# Shaping a minibinder against the ferric uptake regulation protein

The site on the ferric uptake regulation protein posed a mixed chemical problem: a helical surface with exposed nonpolar groups lay among acidic and basic side chains. A binder had to cover the former while accommodating the latter. All structures and binding effects described here came from computation, not measurement.

Target sequence: MTKEDVKLKVRDILTGYLEIYNHRKTSERFAILDAVYDMKGHFSIDELKDKLEGENFHVSRATLYNTMRLFIEMRLVVRHRFIGQTKYEGSYNNDMHVHQICTMCGKVVDIDSPEIAGVINEAKLSKFRKDGFSLYIYGICARCQANLSRQRNKIKQQKQKKANGKRKS

Starting minibinder, 73 residues: QRERQARAALKFFRREFSARDRRELWRQMARESPGARRYADSGGSVDEQLFLAVRSGALPLDLFFRIIRNFRR

The two are predicted to dock like this:
Amino acid sequence: MTKEDVKLKVRDILTGYLEIYNHRKTSERFAILDAVYDMKGHFSIDELKDKLEGENFHVSRATLYNTMRLFIEMRLVVRHRFIGQTKYEGSYNNDMHVHQICTMCGKVVDIDSPEIAGVINEAKLSKFRKDGFSLYIYGICARCQANLSRQRNKIKQQKQKKANGKRKS
Amino acid sequence: QRERQARAALKFFRREFSARDRRELWRQMARESPGARRYADSGGSVDEQLFLAVRSGALPLDLFFRIIRNFRR
């Protein structure tokens, strides 16, 4: 699906939801939804607010939080609680992302892996209809691995100095 | 309140999907909701079965939207 096709589909879903639950179809809700699906990658509430203000659309943080909660309930937005940061992204037709998270520094790298997505989509689940997925892989990035190697070498050198002094004493 | 929601749900369903897609979607909804499944064999059209299932509460609206959201053409 194209980006424009995705935006039309999510607008249709929002319209249906608001009509079925007899909620007002406010221009704010649709403007926020469009902005969400115009964002690239993960974003914070403040980044979303800045984008909307750059388009001369002024909304309070309270309105943004309430609207995002609605979109999360509808599964049009997913909230990620990364280490030390909360980020959001549009979730419709966007479940191919692998989130690579460093447990030491909190760095997040998104990876598109058709191979992993294929395995998950073909996986036999126990009496379950898959709605979608977000995949989080936790580990240690190259920079933090190098830092650990330096610290391990420093401790090893300190232990060797202590052992050598103990034998000579 | 349920009858209004059932009419709105059916209107949205017919607006957004072909008759073929509505049959497939309804089969999946009936598979995943034991209460709704009883309406799948009741006779009448798929649209009537869906309407009755929503009106009765046998098909929860959150399941309705979950299946629609994941549907691929």

The binder met the target mainly through its first and fifth helices. Each variant carried one binder mutation and was compared with the working design, the best obtained up to that point.

## 1. R15K

The R15K variant was predicted to bind worse. Binder R15, on helix 1, had formed a salt bridge with target E19, and the lysine variant could not be placed reliably. Lysine preserved the charge, so arginine's reach or its broad hydrogen-bonding group may have mattered.

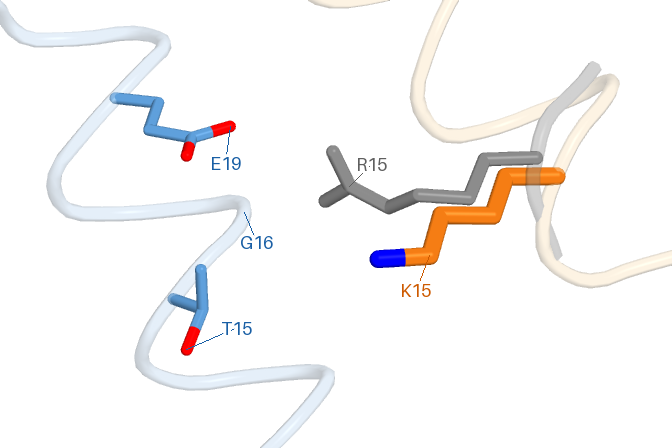
R15K near target T15, G16 and E19, with the old side chain in gray, the new one in orange and target residues in blue. The close-ups each come from a single predicted structure, whose polar contacts are dashed; only those that persist from model to model count as bonds in the text.

## 2. F12P

With F12P, modelled binding was far weaker. Binder F12, on helix 1, had rested against target G16, where the absence of a side chain leaves room for a ring. No dependable complex emerged with proline, which removed that ring and probably also disturbed the helix.

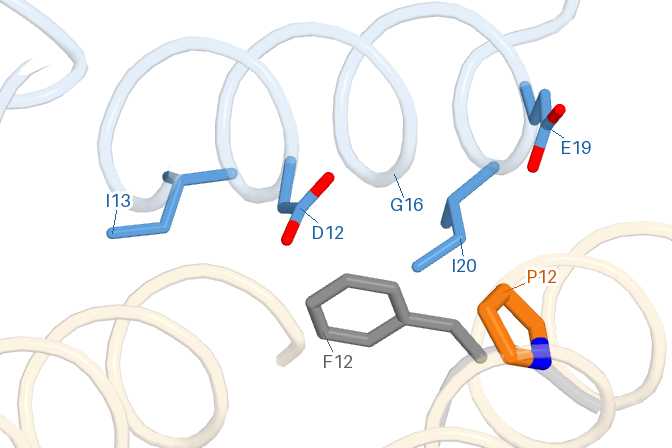
F12P laid onto the earlier design's pose, near target D12, G16 and I20.

## 3. F12A

F12A was a large loss for predicted binding. Alanine favors helices, yet the binding arrangement was again uncertain. Its methyl group was probably too small to cover target G16.

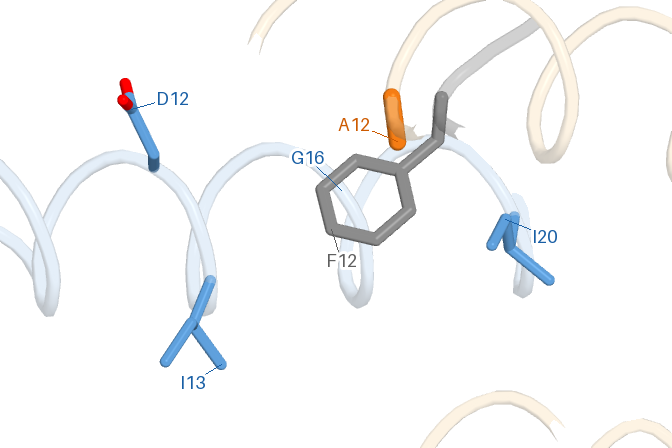
F12A beside target D12, G16 and I20.

## 4. F12L

F12L produced a severe computed impairment, with no well-defined placement on the target. Leucine is hydrophobic but branched, suggesting that the surface over target G16 called for a broad, flat group.

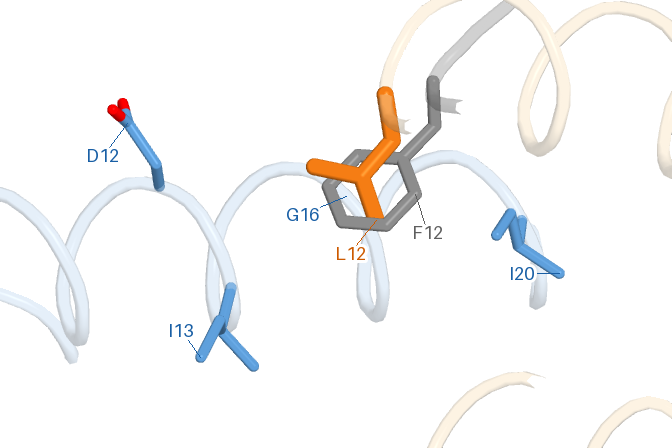
F12L beside target D12, G16 and I20.

## 5. Q28Y

The Q28Y interface was predicted to be far weaker. Binder Q28, on helix 2, had made no persistent target contact, and the variant's position was unresolved. The contacts did not explain the loss.

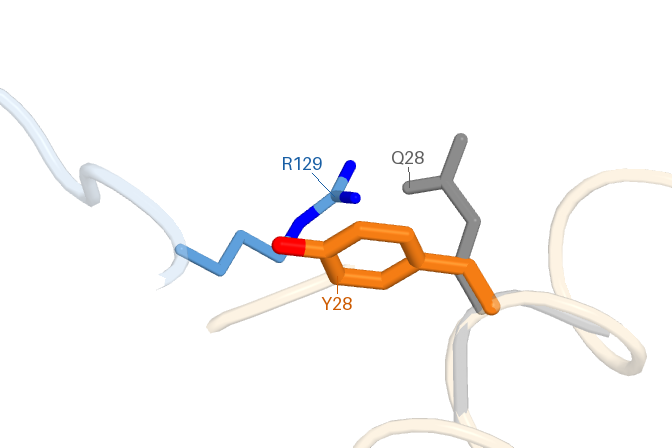
Q28Y laid onto the earlier design's pose, near target R129.

## 6. I67V

With I67V, the binder was expected to bind better. Neither residue at this helix 5 position touched the target consistently, so any benefit from removing a methyl group was presumably indirect, perhaps through the binder's own packing. I67V entered the working design.

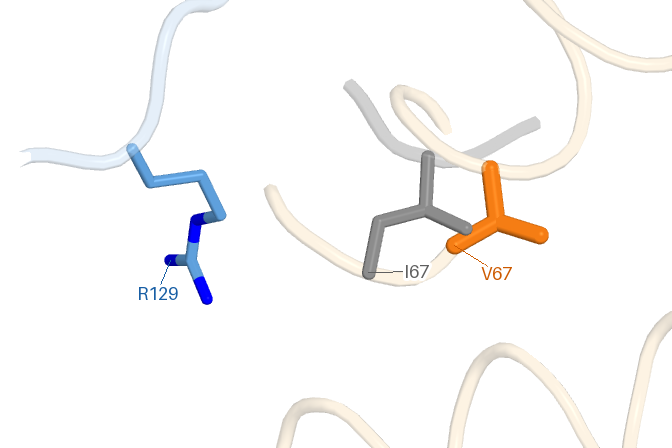
I67V with target R129.

## 7. F12W

F12W was a gain for predicted binding. Binder F12 had lain against target D12 and G16; tryptophan kept both contacts and added a hydrogen bond to the D12 backbone. Its broad ring and NH donor apparently suited this surface, even though binder R72 lost its hydrogen bonds to target Y92 and N93. F12W was carried forward alongside I67V.

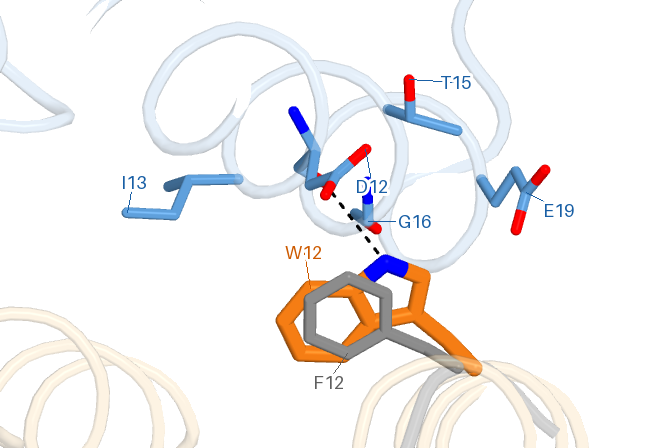
F12W near target D12, T15 and G16.

## 8. A8R

A8R had little computed effect on binding. Binder A8, on helix 1, had touched target I20. Arginine contacted both E19 and I20 and hydrogen-bonded to their backbones. However, binder R4 lost its bond to the target I20 backbone and its contact with target N22, while binder Q5 left target I20. These changes may have cancelled, and A8 was retained.

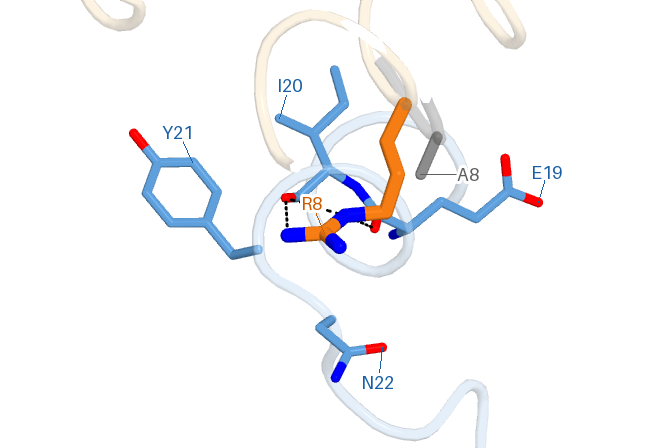
A8R near target E19, I20 and N22.

## 9. F65N

For F65N, the model indicated a far poorer interface. Binder F65, on helix 5, had covered target G16, Y17 and I20, and the variant gave no trustworthy pose. A small polar amide was probably a poor substitute on this largely nonpolar patch.

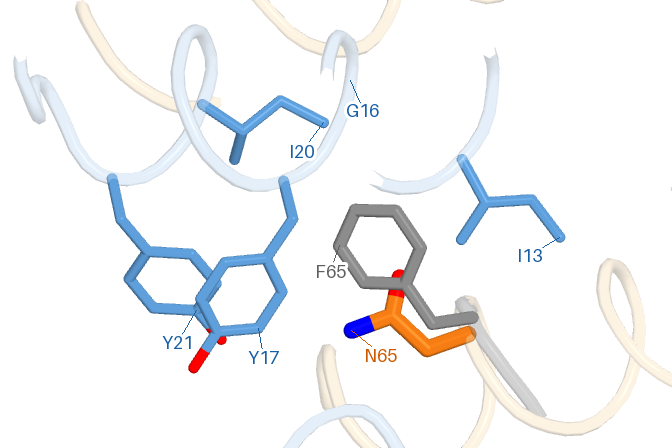
F65N laid onto the earlier design's pose, near target G16, Y17 and I20.

## 10. L61Y

The L61Y variant was expected to bind much less well. Binder L61, on helix 5, had nestled against target I20 and Y21. With tyrosine the complex was poorly defined, possibly because the longer, rigid ring and its hydroxyl did not fit there.

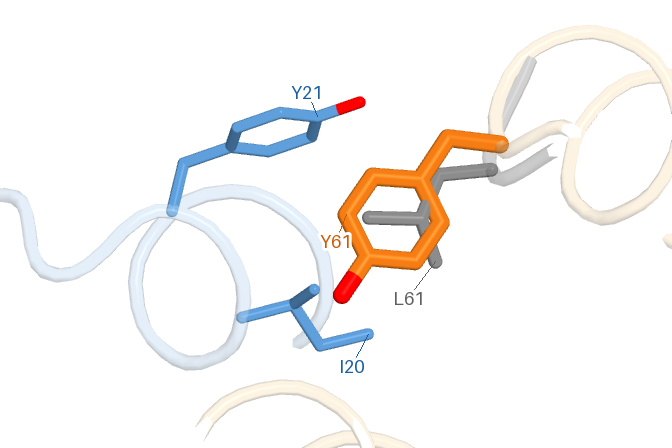
L61Y laid onto the earlier design's pose, beside target I20 and Y21.

## 11. R66P

R66P was a loss for predicted binding. Binder R66, on helix 5, had formed a salt bridge with target D131, although it lay near the positive target R129. Proline only grazed target R75. Binder R69 exchanged its backbone partner from target M74 to R75 and met target Y92, while binder F65 reached target Y21. Losing the D131 interaction, distorting the helix, or both could have outweighed these additions.

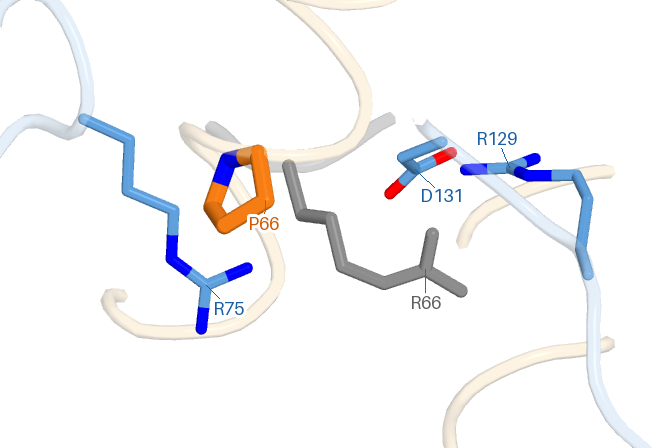
R66P with target R75, R129 and D131.

## 12. E16S

E16S gave a computed improvement. Binder E16, on helix 1, had held its negative charge against target D12, whereas serine hydrogen-bonded to that aspartate. Binder W12 also gained a hydrogen bond to target D12, and binder I68 met target I13. Replacing repulsion with a small neutral donor plausibly let the surfaces settle together. E16S joined the working design.

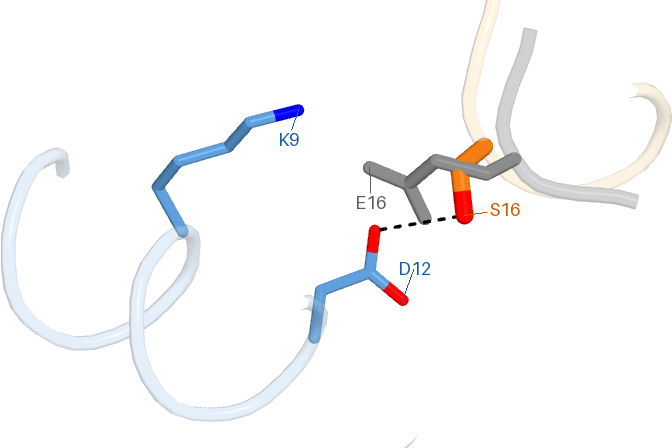
E16S beside target K9 and D12.

## 13. D62Y

The D62Y interface was predicted to bind about as well. Binder D62, on helix 5, had only brushed target Y21, while tyrosine hydrogen-bonded to target D131. Binder R66 gained a bond to the target K130 backbone and no longer crowded target R129. The apparently favorable contacts did not explain the neutral result, and D62 was kept.

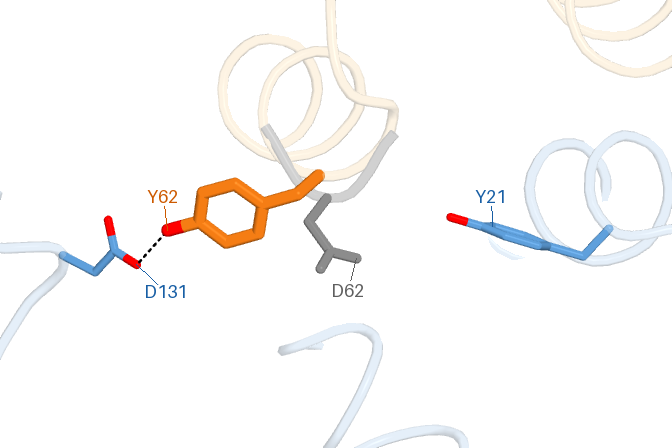
D62Y with target Y21 and D131.

## 14. R66N

With R66N, modelled binding was about the same. Asparagine replaced the salt bridge to target D131 with a hydrogen bond and removed the like-charge approach to target R129. That arginine then formed a salt bridge with binder D62 and touched binder L63. Position 66 therefore seemed not to require a positive charge, though the mutation was not adopted.

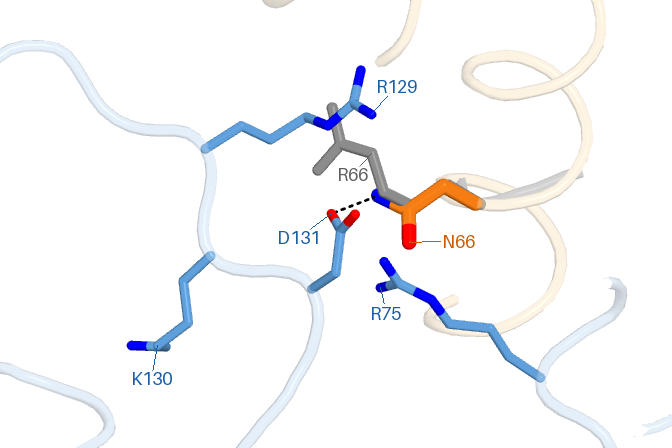
R66N near target R129, K130 and D131.

## 15. W12H

W12H was a large setback for predicted binding. Histidine still touched target D12 and G16 but lacked tryptophan's hydrogen bonds to D12. Binder I68 left target I13, while binder F65 gained contact with target Y21. Since phenylalanine had served without those bonds, histidine's smaller, more polar ring was probably part of the problem.

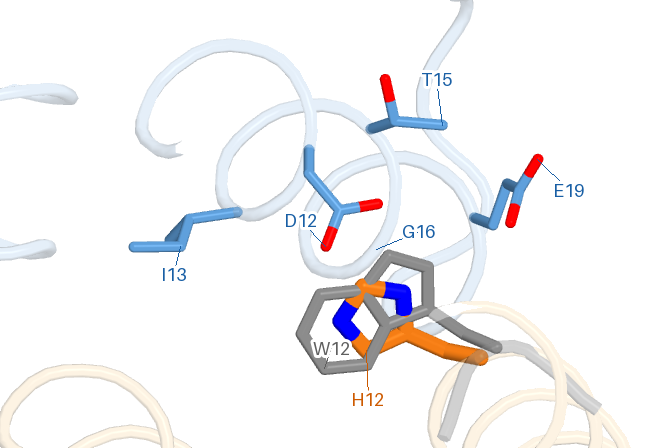
W12H near target D12, I13 and G16.

## 16. S33A

S33A made no clear difference to computed binding. Neither side chain at this binder loop position engaged the target steadily. Binder I68 lost its contact with target I13, suggesting that this contact was dispensable. S33 was retained.

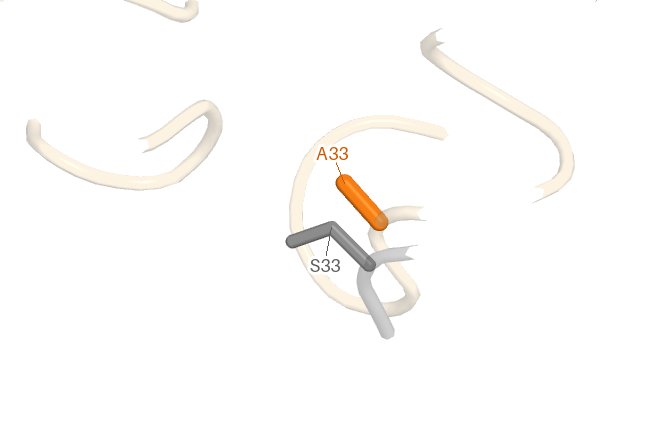
S33A, with no target residue close enough to be drawn.

## 17. R73H

For R73H, the predicted interface was about equally favorable. Neither arginine nor histidine at the binder's C-terminus made lasting target contact, consistent with the neutral outcome. R73 was kept.

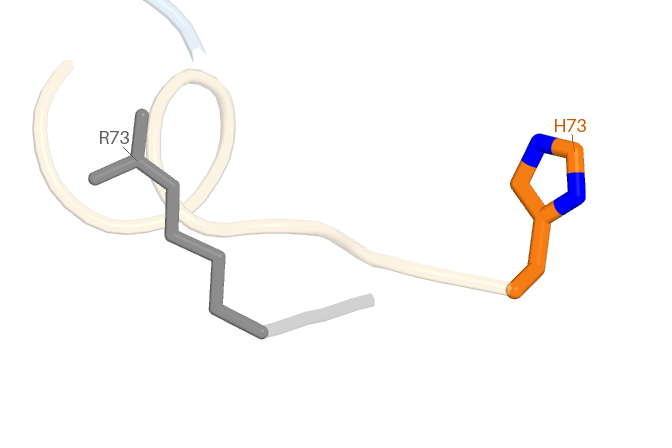
R73H, with the old binder laid onto the new pose and no target residue close enough to be drawn.

## The resulting design

The best design was F12W/E16S/I67V. It was predicted to bind far better than the starting design, with a confidently modelled interface.

Final sequence: QRERQARAALKWFRRSFSARDRRELWRQMARESPGARRYADSGGSVDEQLFLAVRSGALPLDLFFRVIRNFRR

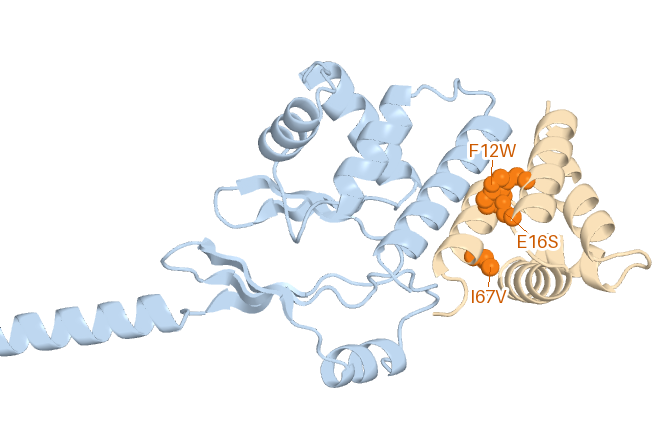
The final complex, with the target in pale blue, the binder in pale orange and side chains that differ from the start as orange spheres.

## What the target favored

The predictions favored nonpolar coverage of target G16, Y17, I20 and Y21. Binder position 12 needed a large, hydrophobic aromatic ring, best supplied by tryptophan, which also hydrogen-bonded to target D12. Phenylalanine at binder position 65 and leucine at 61 covered the rest, with binder Q5, A8 and A9 around target I20.

At the polar margin, the predictions favored a small neutral donor at binder position 16 facing target D12, arginine at 15 facing target E19, and arginine or asparagine at 66 facing target D131. Valine was preferred to isoleucine at binder position 67, despite making no steady contact.

In the binder, the predictions argued against an acid at 16, lysine at 15, smaller residues at 12, asparagine at 65, tyrosine at 28 or 61, and proline at either helical position tested. Additional peripheral hydrogen bonds did not by themselves improve predicted binding.